# Fitting a nanobody to an excisionase

A histidine sits on a helix of the excisionase from Pseudomonadota, offering a ring that can both lie against other side chains and form hydrogen bonds. This protein was the target for a 120-residue nanobody.

Target sequence: MERPVSLRYVTIEKFSDETGYTERAIETKIHRGVWLENKQWRKAPDGRILIDTQGYEQWVEGQRGPSSRARTASA

Starting nanobody: QVQLQESGGGLVQPGGSLRLSCTASESLSSLLVTGWYRQISGKERELVARIENADGDTDYSDSVKGRFTITRDNTKNTVYLQMNSLKRGDTAVYYCNAFYKRGGSLYSIWGQGTQVTVSS

Structure prediction before any mutation:
Amino acid sequence: MERPVSLRYVTIEKFSDETGYTERAIETKIHRGVWLENKQWRKAPDGRILIDTQGYEQWVEGQRGPSSRARTASA
Amino acid sequence: QVQLQESGGGLVQPGGSLRLSCTASESLSSLLVTGWYRQISGKERELVARIENADGDTDYSDSVKGRFTITRDNTKNTVYLQMNSLKRGDTAVYYCNAFYKRGGSLYSIWGQGTQVTVSS
Repeated sequence: MERPVSLRYVTIEKFSDETGYTERAIETKIHRGVWLENKQWRKAPDGRILIDTQGYEQWVEGQRGPSSRARTASA
Repeated sequence: QVQLQESGGGLVQPGGSLRLSCTASESLSSLLVTGWYRQISGKERELVARIENADGDTDYSDSVKGRFTITRDNTKNTVYLQMNSLKRGDTAVYYCNAFYKRGGSLYSIWGQGTQVTVSS
């Protein structure tokens, strides 16, 4: 309880284990652009895909705040 | 190392059509998923269409369903995006993307992007 999440960047496998999303569901969000590079995920220097847990949290929280109101008010 | 090269972008009138091509440096059969994304100016990159290697299953974003078609030609290692009934809102840089596994890890690769401009 004393520290925030100690791992900011995690593999898809670890993220799946921690959140309960299947790896396929995660890959689909990436493939469909629901999660964006440098927002919810990043490419490591070797090309491996890592989930940005801060970006994930922001994505989750954004649906509760002004963005949920803005989504319904669509331009 | 897999490389992707896009072509076919350009300027087109509303209601017009374009076909984008993405040629892979390796066999398409060695890739898991190949697809097209786009980045509309001022917005985040978004999925347009994808095709799975194993079963040829396709998926489209709602904004392009019925207008865009993704296809493959394995003999040319090329994936195509046929774009019909183009609208100004389709103006974007279009990127080819592929995912593949190597050593148990998932990798993503991108082409350089090709500009599509829909303007009257």

All structures and outcomes here were computed, and none was confirmed by experiment. Residues are numbered sequentially along each chain, not by an antibody scheme. Each step made one mutation in the incumbent, the best nanobody so far, and was judged against it.

## CDR1 and CDR3

The first step was V33→H in CDR1. The starting design had no reliable placement on the target, so the valine had no assignable partners. In this binder, the mutation reduced predicted binding. The placement remained uncertain, leaving no contacts to explain the result.

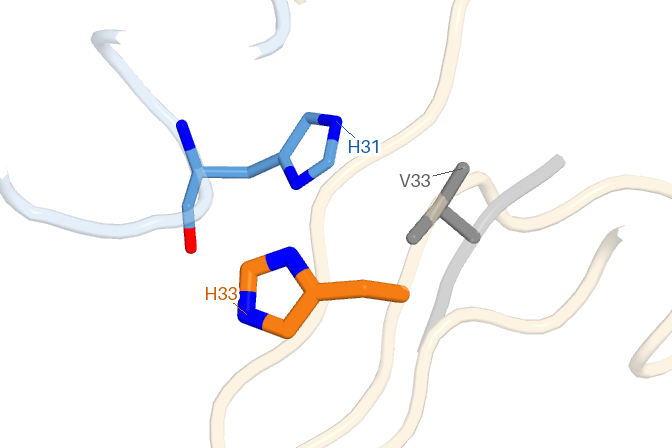
Binder V33→H near target H31, with the old side chain in gray, the new one in orange and target residues in blue. Dashes in these pictures mark polar contacts in a single prediction; only those that persist from model to model count as bonds in the text.

Next came L106→F in CDR3, where the leucine's partners were equally unknown. The predicted result was a setback. The model could not place this variant with confidence either, so the cause stayed open.

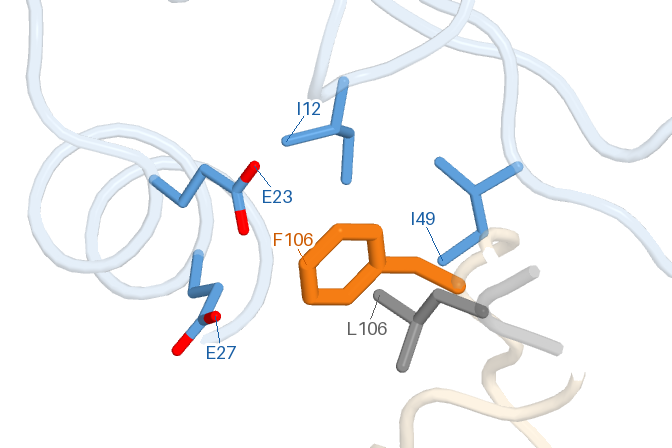
Binder L106→F with target I12, E23, E27 and I49.

The same leucine was then changed by L106→M. What followed was a predicted enhancement, and this design became the incumbent. A credible complex emerged, with M106 lying against target I12, E27, I30, H31 and I49 and forming a backbone-to-backbone hydrogen bond with I49. Methionine's flexible, unbranched chain may have settled into this largely hydrophobic patch more readily than a rigid ring.

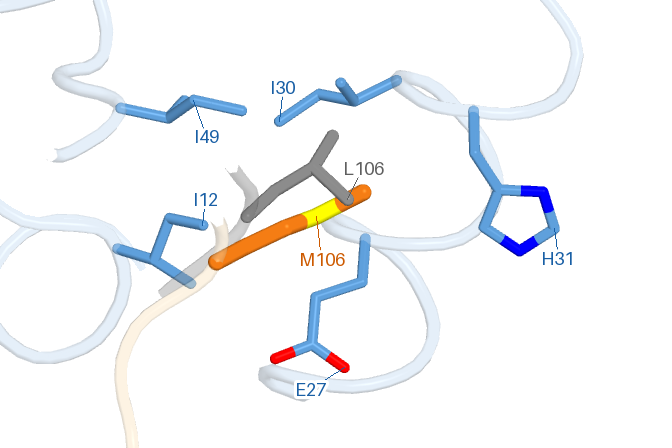
Binder L106→M with target I12, E27, I30, H31 and I49, the old binder overlaid on the new pose.

V33→A shortened a side chain that now rested on target H31. This mutation greatly boosted predicted binding and was carried forward. Alanine still touched H31, while in CDR2, E52 gained contact and a hydrogen bond with that histidine, and D57 gained a salt bridge to target R32. Removing two methyl groups probably let the neighboring loop sit closer to the helix.

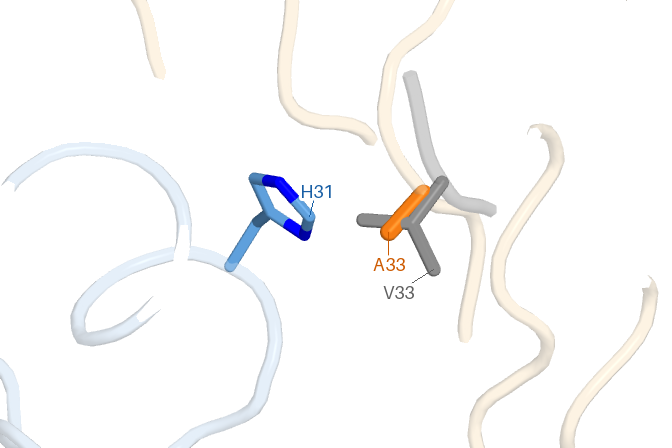
Binder V33→A beside target H31.

## The aromatic residues of CDR3

Y107→S replaced a ring that lay against target G47 and R48. The prediction was a large setback. Serine only grazed target I49, and binder S105 and M106 lost contact with target R48 and I12, respectively. Binder W110 gained a hydrogen bond to target E37, but binder R50 came close to the similarly charged target R32. The tyrosine had probably helped to seat the whole loop.

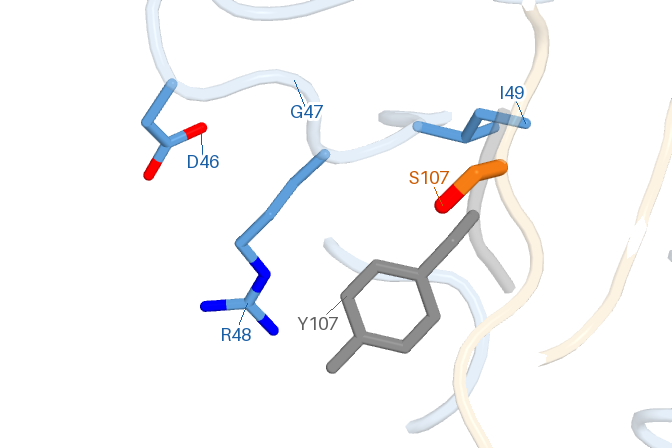
Binder Y107→S with target D46, G47, R48 and I49.

F99→I altered a residue that touched target I30, H31, W41 and I49. Severe impairment of predicted binding followed. Isoleucine kept three of those partners but missed I30, and a new contact between binder W110 and target E37 did not compensate. Hydrophobicity alone seemed insufficient where a broad ring had spanned the patch.

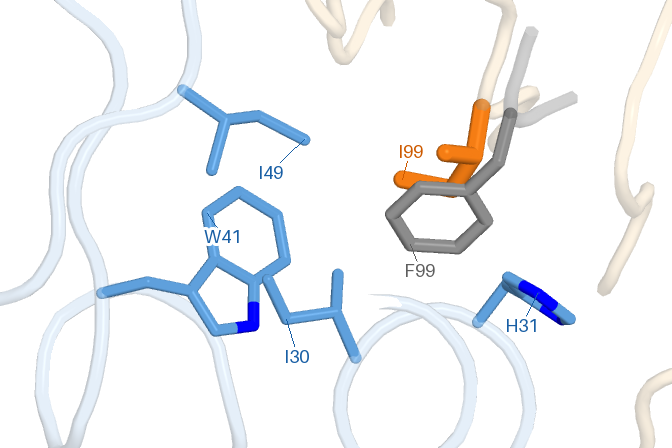
Binder F99→I with target I30, H31, W41 and I49.

## Around the target's H31 and R32

L32→S changed another CDR1 residue resting on target H31. In this binder, it sharply reduced predicted binding. Serine formed a hydrogen bond to H31, and binder R50 gained contact with the same residue. The nonpolar cover that leucine gave the histidine was apparently worth more than a hydrogen bond, for which water can compete.

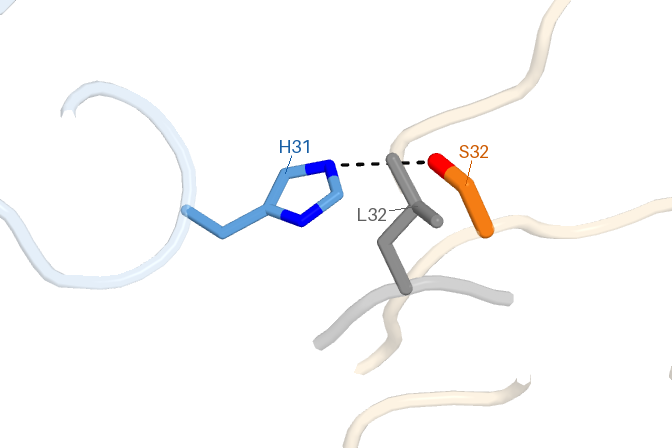
Binder L32→S beside target H31.

R50→N removed a CDR2 arginine that lay against target R32 and hydrogen-bonded to the backbone of target H31 and R32. The outcome was a major predicted setback. Asparagine hardly reached either residue, and contacts from binder E52 to target H31 and from binder Y107 to target R48 disappeared. Although polar, it was probably too short to replace arginine as a donor to the backbone carbonyls.

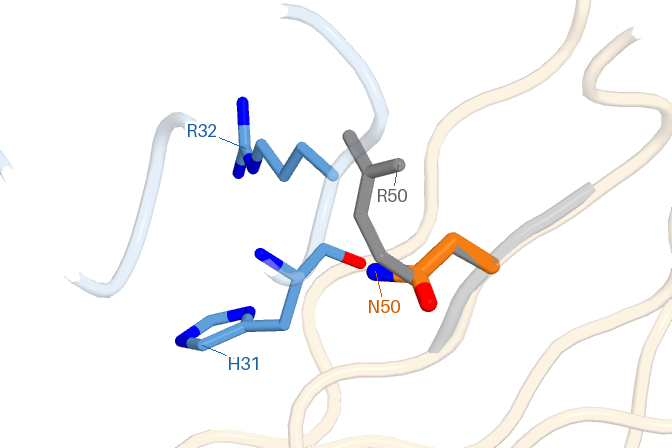
Binder R50→N with target H31 and R32, the old binder overlaid on the new pose.

## CDR3 across the helix and strands

Y107→Q returned to the tyrosine covering target G47 and R48. What followed was impaired binding in the prediction. Glutamine found no lasting partner and the binder shifted, with its Y37 meeting target A73. Binder S105 lost target R48, and M106 lost target I12 and H31. As with serine, a polar side chain seemed a poor substitute for the flat ring.

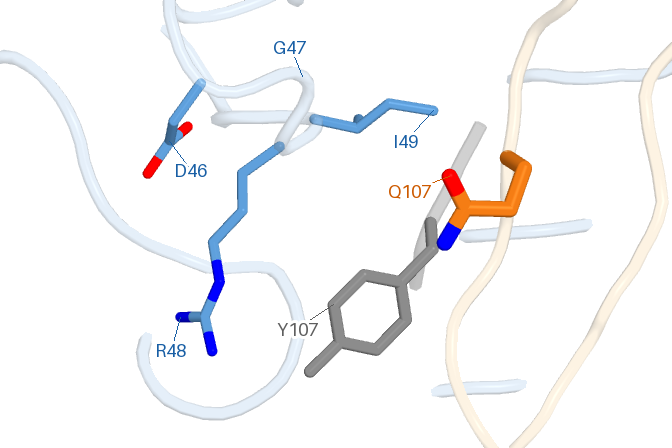
Binder Y107→Q with target D46, G47, R48 and I49.

F99→Y added a hydroxyl to the ring that met target I30, H31, W41 and I49. This left predicted binding essentially unaltered, and the incumbent kept F99. Tyrosine retained all four partners. Together with the isoleucine result, this suggested that the aromatic shape mattered, while the hydroxyl was merely tolerated.

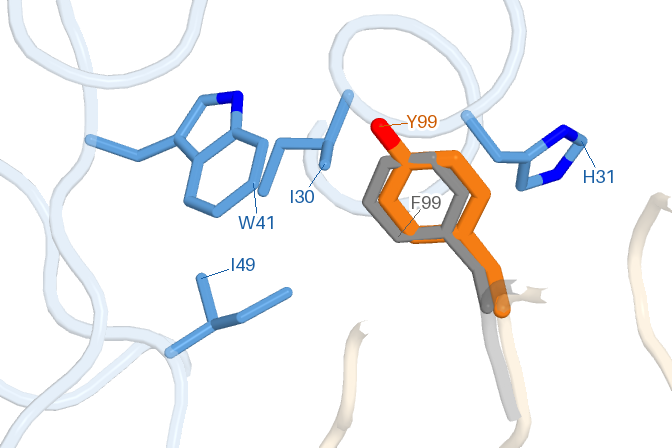
Binder F99→Y with target I30, H31, W41 and I49.

K101→F replaced a lysine that lay along target E27 and formed a salt bridge with it. The computed result was a large setback. Phenylalanine touched target I12, E27 and I30, but the binder moved, and its F99, S105 and M106 lost target I49, R48 and I12, respectively. The ring gave up the charge pair and may have competed for surface that its neighbors already used.

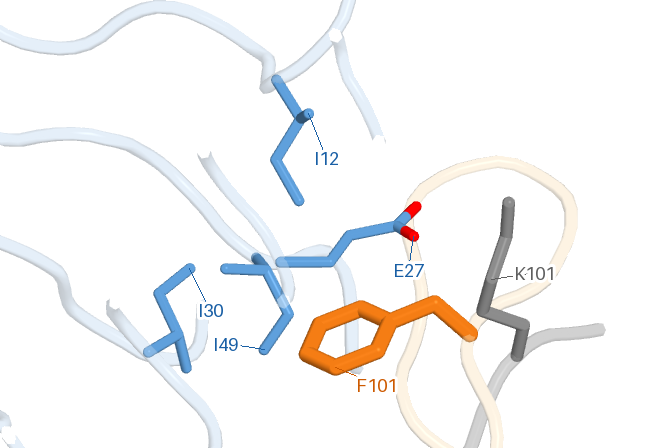
Binder K101→F with target I12, E27, I30 and I49.

## From CDR2 to the isoleucine patch

D55→G removed a CDR2 carboxylate paired with target R32. No net effect on binding was predicted, and D55 stayed. Glycine made no persistent contact, and the D57 salt bridge to target R32 and the E52 hydrogen bond to target H31 also vanished. These links may have been worth little individually, as is common for polar pairs near solvent.

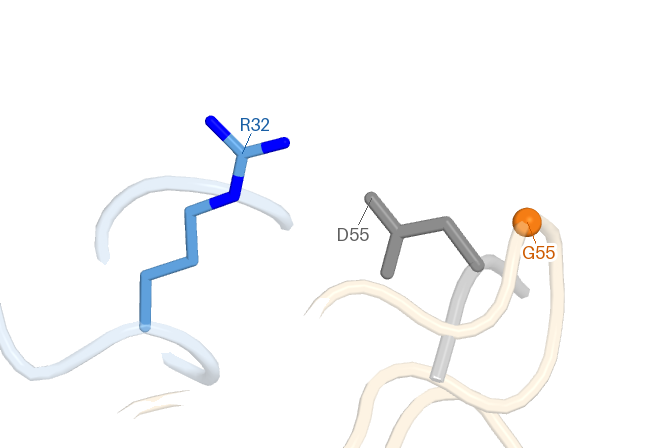
Binder D55→G near target R32.

M106→L restored the original residue where methionine touched target I12, E27, I30, H31 and I49 and shared a backbone hydrogen bond with I49. In this binder, predicted binding hardly changed, so M106 remained. Leucine kept all those partners except H31 but lacked the hydrogen bond. The binder shifted, and its F99, S105 and Y107 lost target I49, R48 and G47, respectively. The contacts did not explain the tie, though methionine's earlier advantage may have depended on the background, which then still contained V33.

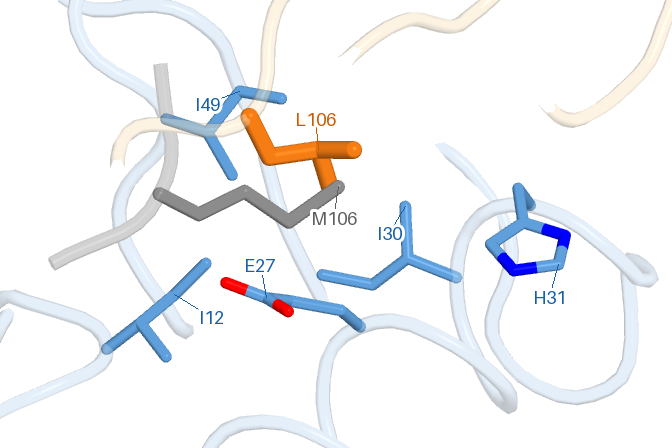
Binder M106→L with target I12, E27, I30, H31 and I49.

## The binder's face toward the helix

E52→V changed a glutamate that touched target H31 and R32 and hydrogen-bonded to H31. The prediction showed a neutral change, and E52 was retained. Valine still met both residues without the hydrogen bond, suggesting that simple contact was enough here.

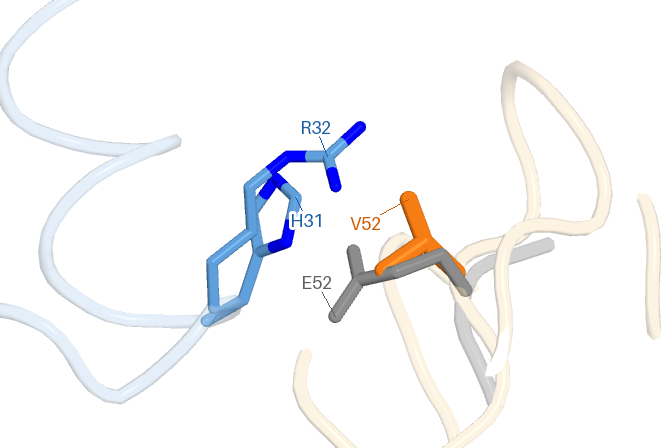
Binder E52→V with target H31 and R32.

A33→Q lengthened the small side chain resting on target H31. What followed was a predicted impairment. Glutamine kept the contact and even added a hydrogen bond to the H31 backbone. Since histidine had fared worse than valine, and both valine and glutamine worse than alanine, limited space was the likely constraint.

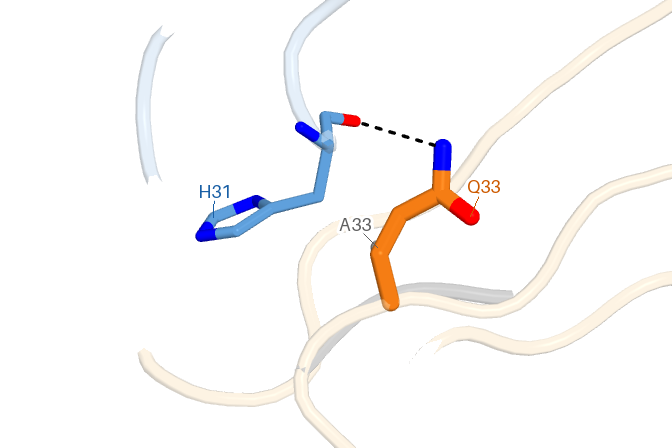
Binder A33→Q beside target H31.

R50→Y revisited the arginine that touched target R32 and bonded to the backbone of H31 and R32. This mutation greatly reduced predicted binding. Tyrosine still leaned on R32 but made neither backbone bond, and binder E52 lost its hydrogen bond to target H31, as did D55 its salt bridge to target R32. Neither a short amide nor a large ring had reproduced arginine's hold on the backbone, which probably anchored CDR2.

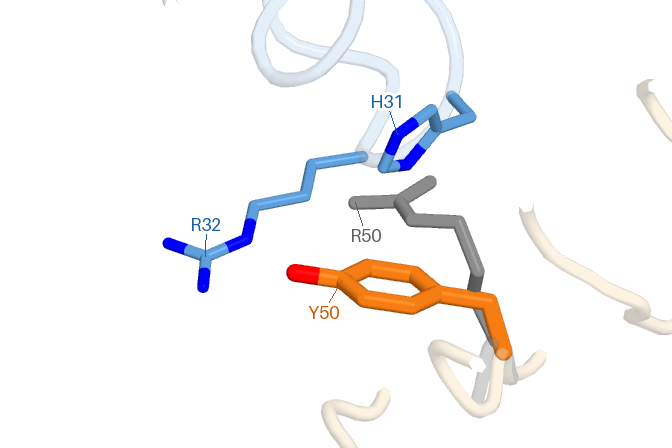
Binder R50→Y with target H31 and R32, the old binder overlaid on the new pose.

## Beside the target's R32 and R48

D57→Y replaced an aspartate that formed a salt bridge with target R32. The modelled outcome was a setback. Tyrosine lay against R32 without offering a complementary charge. However, the same bridge had disappeared at no evident cost with D55→G, so the ring's bulk may also have contributed.

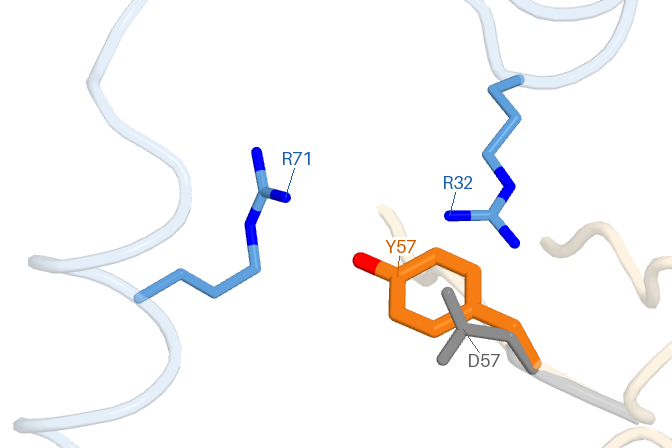
Binder D57→Y with target R32 and R71, the old binder overlaid on the new pose.

S105→A removed the hydroxyl from a CDR3 serine that touched target R48 and hydrogen-bonded to it. Enhanced binding was predicted, and the variant became the incumbent. Alanine kept the contact without the hydrogen bond, while binder E52 stopped resting on target H31. These contacts did not explain the gain, although a methyl group may be easier to bury against arginine than a hydroxyl that must shed water.

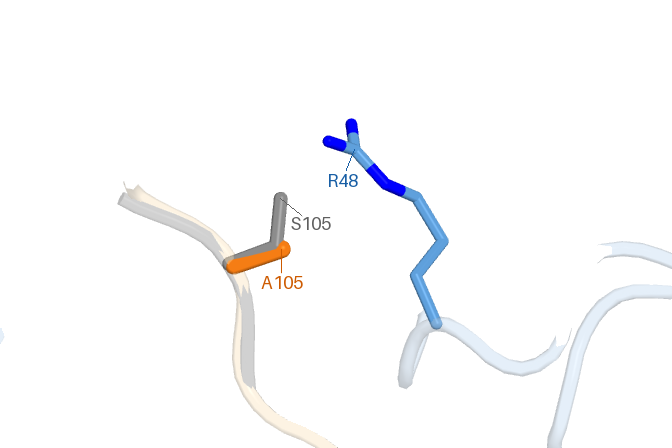
Binder S105→A beside target R48.

## The whole interface

The best design overall carried V33→A/S105→A/L106→M. Its predicted binding was far better than that of the starting nanobody, and its interface was modelled with confidence.

Final nanobody: QVQLQESGGGLVQPGGSLRLSCTASESLSSLLATGWYRQISGKERELVARIENADGDTDYSDSVKGRFTITRDNTKNTVYLQMNSLKRGDTAVYYCNAFYKRGGAMYSIWGQGTQVTVSS

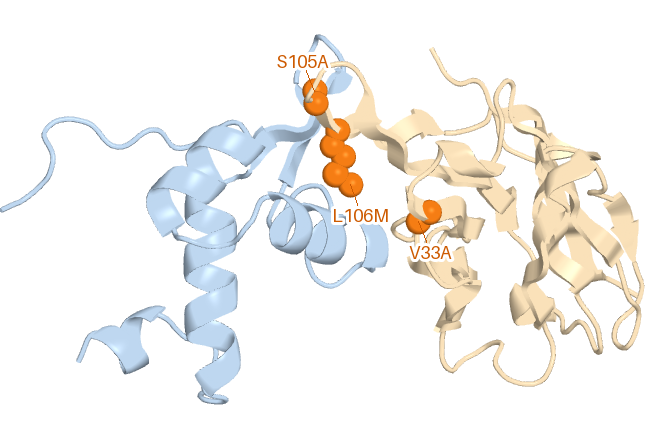
The final complex, with the target in pale blue, the binder in pale orange and the side chains that differ from the start as orange spheres.

At the target's H31, the predictions favored nonpolar cover from binder L32 beside a very small residue at position 33. They also favored binder R50, long enough to hydrogen-bond to the backbone of target H31 and R32. Binder E52, D55 and D57 all formed salt bridges with R32 in the final model, but positions 52 and 55 each tolerated an uncharged replacement, whereas aspartate was preferred to tyrosine at 57.

Over the target's I12, I30, W41 and I49, the predictions favored an aromatic ring at binder position 99 and a flexible hydrophobic chain at 106, where methionine and leucine were comparable once A33 was present. Around this core, they favored binder K101 opposite target E27, Y107 over target G47 and R48, and A105 against R48. Binder S108, which was never varied, touched target W41 and made a backbone hydrogen bond to K43.

The changes to avoid, by these predictions, were added bulk at binder position 33, loss of the rings at 99 and 107, replacement of R50, and phenylalanine at 101 or 106. New hydrogen bonds at 32 and 33 came with weaker predicted binding, so the models favored a close fit over extra polar contacts around the target's histidine.